The binder covered a mostly helical surface of its target, a PIN domain-containing protein from Sphingobacteriaceae, where nonpolar side chains lay among lysines and acidic residues. The binder itself was a 67-residue minibinder. All structures and effects described here came from computational assessment of the interface, and none was measured by experiment.

Target sequence: MVFKRLFADSDVLLDLLLNRDPFHFYSEILIMECFKNDIVLNTSALIIANIYYLLSRQIGAKASRKKIADLIKAVKILPLEGDIVDIALASDFPDFEDAMQFFIAERYHCDAIITRNIKDYKHSTIPVLTAEQFLRKL

Starting binder sequence: GLRKMTPEQAEELARTVIEKMLERHNGNVSEEDMKDLFKAFAYILGYESDDELYDKAFDKVLAEVLQ

Folding the sequences together gives this model.
């Protein structure tokens, strides 16, 4: 196994937190297998902010805070440092937010980005996998 | 709605968390921290709150692992 640090994007985490069929199954297995295999599953503070916004509209603020509080016991939250904005602006990524996620993952030495939307990261120099694809390599 | 965890599922999850945390920390981890993480995983995985079930499963498995 060559993977030690993964970066999970918002869709993978939302599948889990909102129990979205059929993808929540892979997110559930992903989080447990990372724990079992000492693989650090990371996301960004930016993604957490976006997830809170989306959750709060669907299940309300109190329930959303509870879900995030539980999530961060199992998922490490990487900082969004201000110079990431400058780096993303200078890059040739067509989507600014995706650029920021990529540069955060790169700065913190993530070995892969885990997403349902592989094409969103086509400019990534880090391997980009779905949760299912990652689990098949484990 | 939320799924209901069986006693067998709760014990399996508890064992996974307890054994891994004891291994990772070379035994230097509190019962409270392990139980807190176990319950967090149950909730993350979409299971409903059931403190009686979770406490019973956790306490049973912890006793087994420490013997």

At the outset, binder helix 1 lay against target Met32, Phe35, Lys36 and Asp38, while helix 2 reached across to target Leu16, Ile31 and the stretch from Asp70 to Ala74. Each mutant was made from, and compared with, the best design so far, called the incumbent.

The D36S mutant, edited in helix 2, was predicted to bind about as tightly as the starting design, which remained the incumbent. Binder Asp36 had formed a salt bridge with target Lys73, and serine made a hydrogen bond to the same lysine. A neutral polar partner therefore seemed sufficient here.

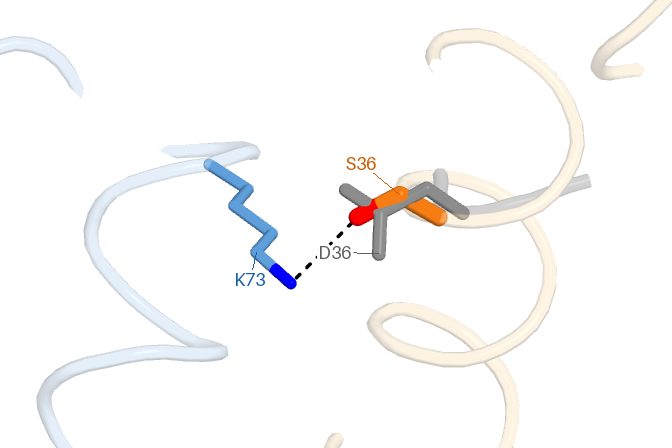
D36S beside target Lys73, with the old side chain in gray, the new one in orange and the target in blue. Only one of the repeated predictions is pictured each time, with dashes for its possible hydrogen bonds; some don't hold up in repeat predictions, and the text doesn't count them.

T16Y, in helix 1, was predicted to bind far more weakly and was discarded. Binder Thr16 had rested against target Phe35 and Lys36, whereas the mutant could not be placed reliably on the target. The tyrosine ring may have been too large for the space that threonine occupied.

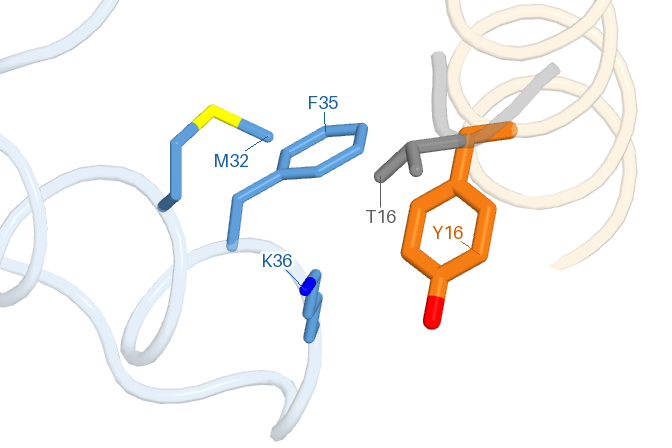
T16Y with target Met32, Phe35 and Lys36.

Combining R24M in helix 1 with L37S in helix 2 gave a mutant predicted to bind more weakly, and neither edit was kept. Binder Arg24 had lain against target Phe35, hydrogen-bonded to its backbone and paired with target Asp38, but methionine only grazed Phe35. Binder Leu37 had touched target Phe35 and Lys73, and serine scarcely reached the lysine. Binder Asp36 also lost its salt bridge, and binder Glu23 now sat near the like charge of target Asp38. Either edit could have been responsible.

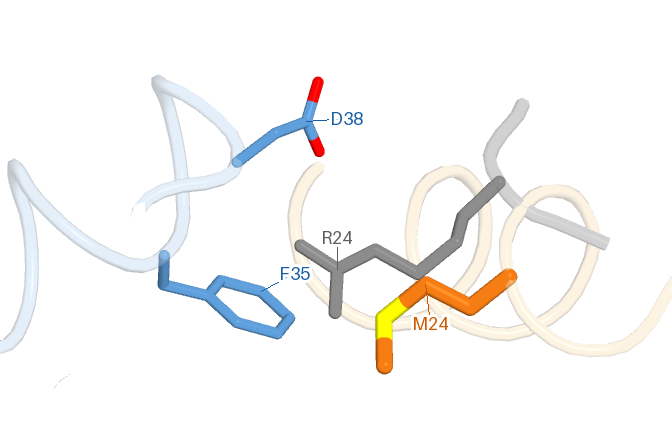
R24M with target Phe35 and Asp38.

With K20R in helix 1 and L45K in helix 2, the binder was predicted to bind much more weakly, so the incumbent stood. Binder Lys20 had contacted target Phe35 and Lys36, with a hydrogen bond to the Lys36 backbone and a salt bridge to Asp38. Binder Leu45 had lain against target Glu28 and Met32. No dependable arrangement emerged for the mutant, leaving no new contacts to explain the loss.

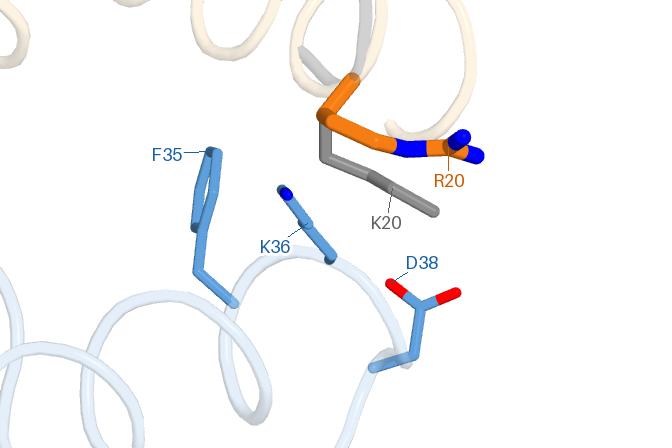
K20R laid onto the earlier design's pose, with target Phe35, Lys36 and Asp38.

The helix 2 mutant A40H was predicted to bind far more weakly and was set aside. Binder Ala40 had fitted against target Asp70 and Lys73, and with histidine the binder's placement became uncertain. The helices probably approached too closely here to admit a ring in place of a methyl group.

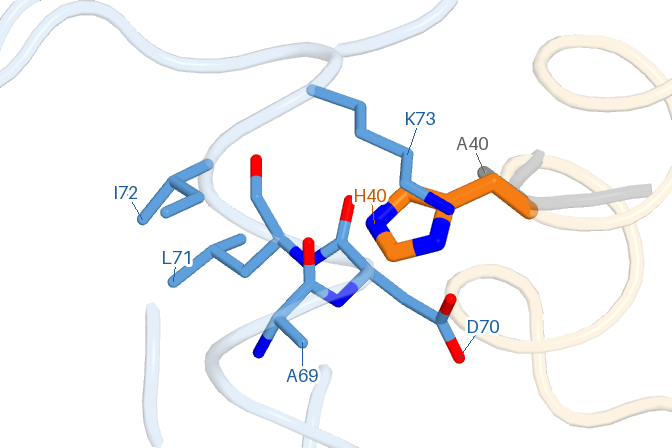
A40H laid onto the earlier design's pose, with target Ala69 through Lys73.

For V17W, in helix 1, the prediction was much weaker binding, and valine was retained. Binder Val17 had touched target Phe35, but the mutant had no well-defined position on the target. Tryptophan is also hydrophobic, so its bulk was the likelier difficulty.

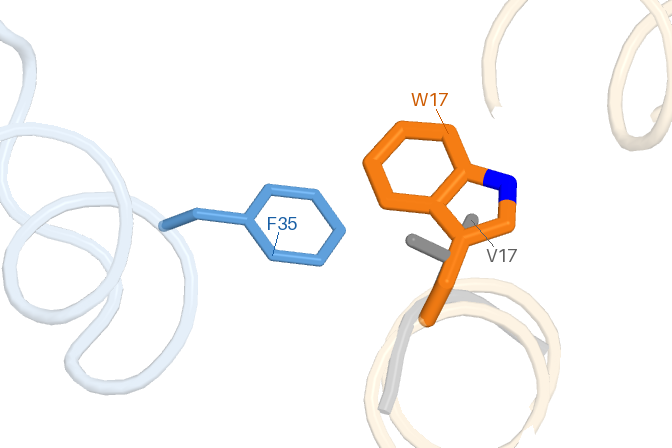
V17W laid onto the earlier design's pose, with target Phe35.

Pairing L13R in helix 1 with L45K produced a binder predicted to bind far more weakly, and both edits were dropped. The two binder leucines had each contacted target Met32, and the mutant could not be positioned with confidence. Charged groups may have suited that nonpolar side chain poorly. L45K had now appeared in two weakened mutants, though never alone.

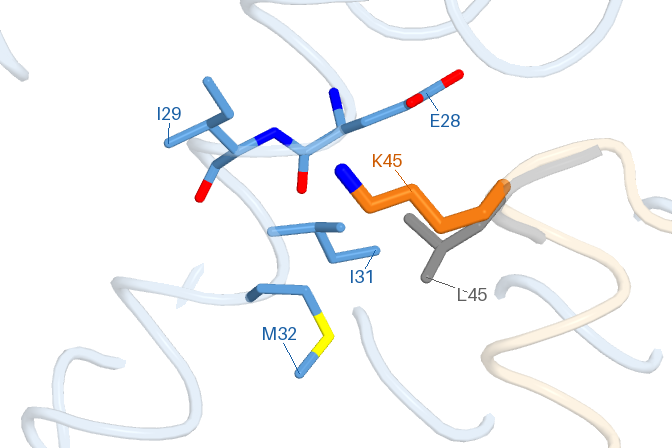
L45K laid onto the earlier design's pose, with target Glu28, Ile29, Ile31 and Met32.

K20W with L45R left predicted binding essentially unchanged and did not displace the incumbent. The binder, however, sat differently on the target. Its Trp20 hydrogen-bonded to target Glu28 and lay against Ile31, Met32 and Phe35, giving up the lysine's links to Lys36 and Asp38. Binder Arg45 formed a salt bridge with target Glu33 in place of the leucine's contacts. The result thus said little about whether the original arrangement could accept a charge at position 45.

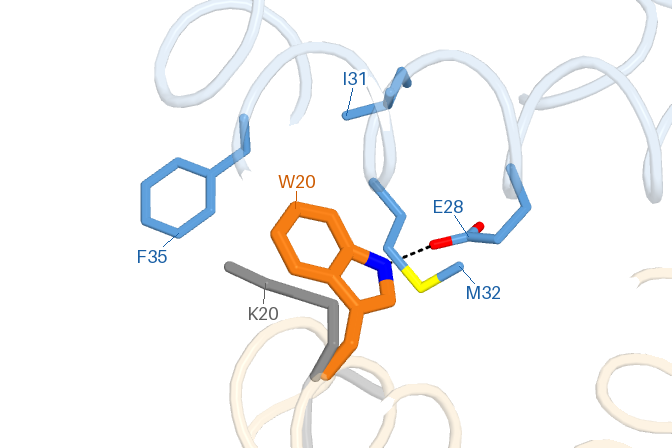
K20W with the old binder laid onto the new pose, showing target Glu28, Ile31, Met32 and Phe35.

The mutant carrying V17L and L37G was predicted to bind much more weakly and was rejected. Binder Leu17 still touched target Phe35, but Gly37 kept neither of the leucine's contacts with Phe35 and Lys73. Binder Asp36 lost target Lys73, and target Met32 lost binder Phe41 while gaining Thr16. Glycine removes a side chain and tends to destabilize helices, which made it the more plausible cause, although the edits were not separated.

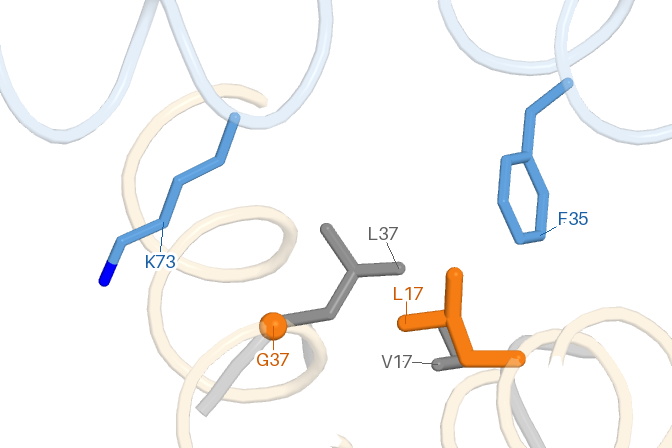
V17L and L37G with target Phe35 and Lys73.

L45F was predicted to bind more tightly, and this mutant became the incumbent. Binder Phe45 kept the contacts with target Glu28 and Met32 and extended to Leu16 and Ile31. Nearby, binder Thr16 gained target Met32, binder Met21 gained target Phe35, and binder Phe41 took over from Ile44 against target Ile31. The larger ring apparently filled this mostly nonpolar patch more completely than leucine had.

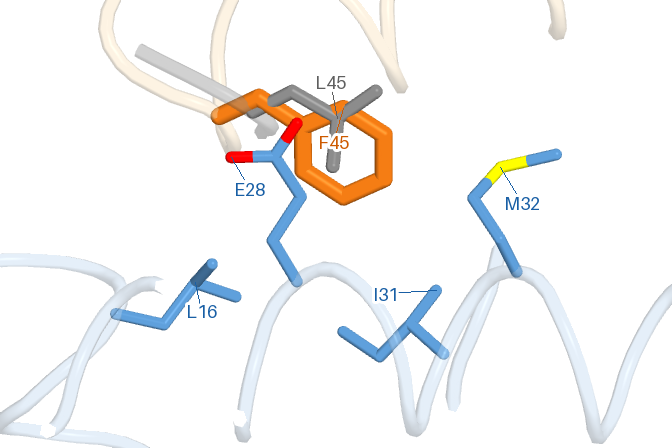
L45F with target Leu16, Glu28, Ile31 and Met32.

On the Phe45 background, K20M with I44S was predicted to bind far more weakly, and neither edit was carried forward. Binder Ile44, in helix 2, had nestled against target Leu16, Leu17, Asp70 and Leu71. The mutant gave no trustworthy model of the complex. Methionine could not reproduce the salt bridge of binder Lys20, and serine offered little nonpolar surface, so either loss may have mattered.

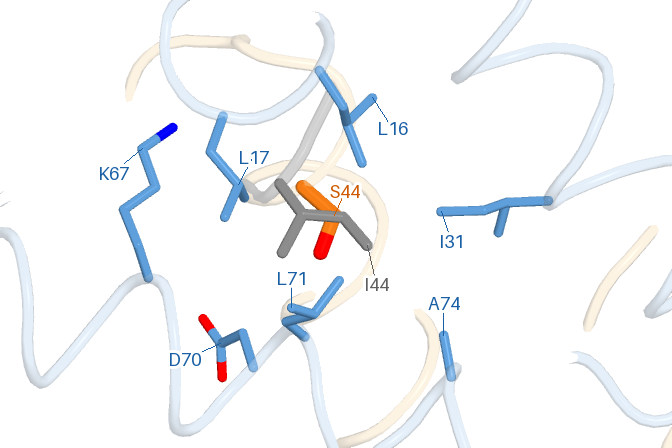
I44S laid onto the earlier design's pose, with target residues including Leu16, Leu17, Asp70 and Leu71.

Predicted binding was about the same for I44L, so isoleucine stayed. Binder Leu44 kept target Leu16, Asp70 and Leu71 but no longer reached Leu17. The salt bridge from binder Asp36 disappeared, as did a backbone hydrogen bond from binder Tyr43 to target Lys67. A hydrophobic side chain of equal size seemed to preserve what mattered most.

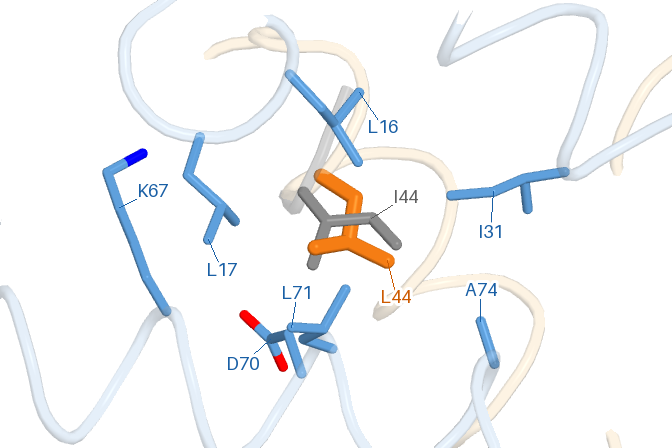
I44L among target residues including Leu16, Leu17, Asp70 and Leu71.

M21L in helix 1 and F41M in helix 2 together gave a mutant predicted to bind much like the incumbent, which was retained. Binder Leu21 touched target Phe35 as methionine had. Binder Phe41 had contacted target Ile31, Met32, Phe35 and Ala74, of which Met41 kept only Phe35. The contacts did not explain why this cost so little.

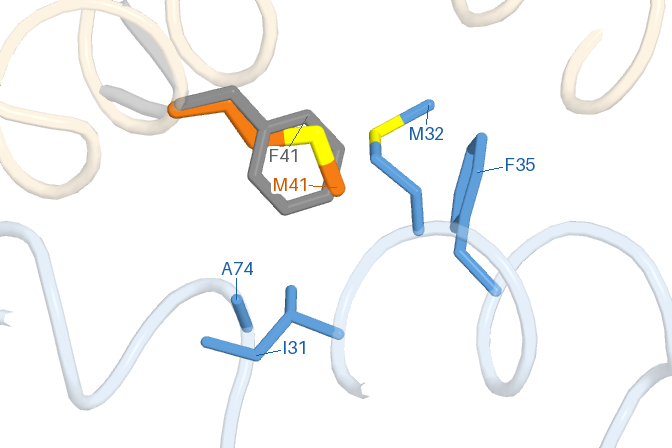
F41M with target Ile31, Met32, Phe35 and Ala74.

Alone, M21L made no appreciable difference to predicted binding and was not adopted. Either nonpolar side chain reached target Phe35. This suggested that M21L had not been masking a large penalty from F41M in the preceding mutant.

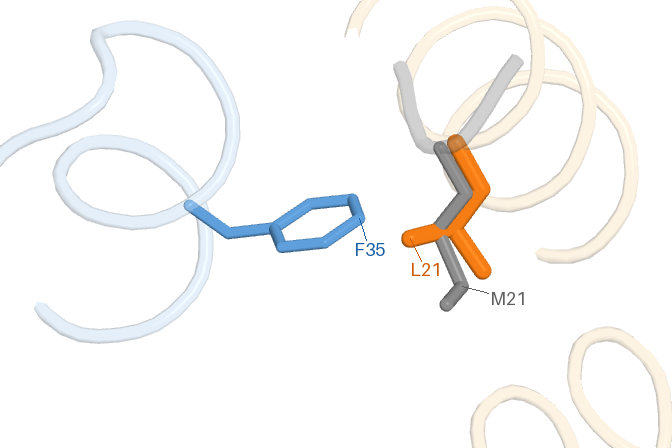
M21L with target Phe35.

The I44N mutant was predicted to bind far more weakly and was discarded. Binder Asn44 touched target Asp70 and hydrogen-bonded to the backbone of Asp70 and Leu71, but lost the isoleucine's nonpolar contacts with Leu16, Leu17 and Leu71. Binder Tyr43 also parted from target Lys67. The new hydrogen bonds apparently could not replace hydrophobic burial, a reading consistent with both the leucine and the serine mutants at this position.

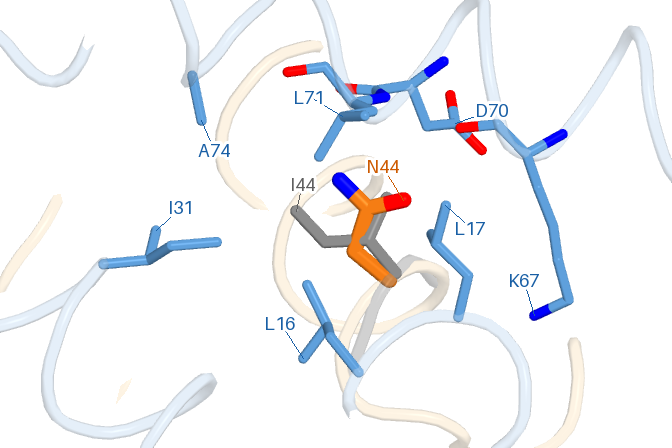
I44N among target residues including Leu16, Leu17, Lys67, Asp70 and Leu71.

With Y43S in helix 2 and S49E in the following loop, the binder was predicted to bind more tightly, and both edits entered the incumbent. Binder Tyr43 had lain against target Lys66, Lys67 and Asp70. Serine kept the Asp70 contact and the backbone hydrogen bond to Lys67, and added a hydrogen bond to Asp70. Binder Ser49 had made no lasting contact, whereas Glu49 formed a salt bridge with target Lys66. Both new interactions plausibly suited this charged edge, but their contributions could not be told apart.

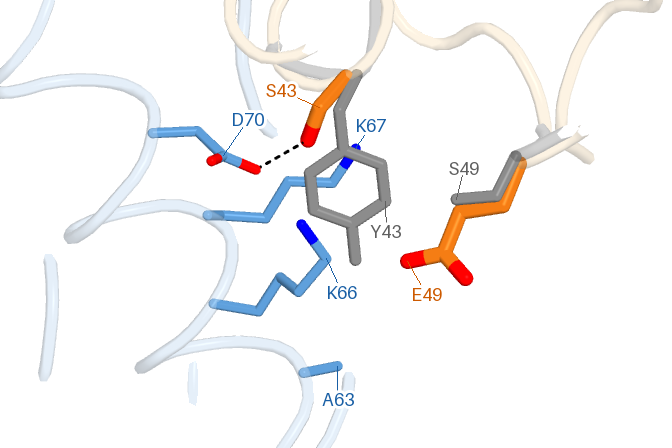
Y43S and S49E with target Ala63, Lys66, Lys67 and Asp70.

The best design overall carried Y43S, L45F and S49E, and was predicted to bind far more tightly than the start, with a confidently modelled interface.

Final binder sequence: GLRKMTPEQAEELARTVIEKMLERHNGNVSEEDMKDLFKAFASIFGYEEDDELYDKAFDKVLAEVLQ

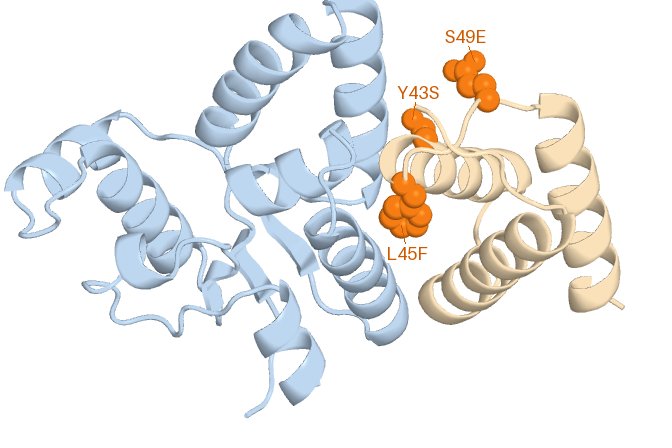
The final complex, with the target in pale blue, the binder in pale orange and the side chains that differ from the start as orange spheres.

Taken together, the predictions favored a hydrophobic center, with phenylalanine at binder position 45 against target Leu16, Ile31 and Met32, and isoleucine or leucine at binder position 44 against target Leu16 and Leu71. Nonpolar side chains at binder positions 21, 37 and 41 surrounded target Phe35, with some latitude at 21 and 41. At the rim, the favored design matched the target's charges: binder Lys20 and Arg24 paired with Asp38, binder Arg3 with Glu28 and binder Glu49 with Lys66. Binder Ser43 hydrogen-bonded to target Asp70, and either aspartate or serine served at binder position 36.

The predictions disfavored large rings at binder positions 16, 17 and 40, and a polar side chain at 44. On the less direct evidence of paired edits, they also argued against shrinking binder Leu37, removing the charges that faced target Asp38, or placing charges against target Met32 in this binding arrangement.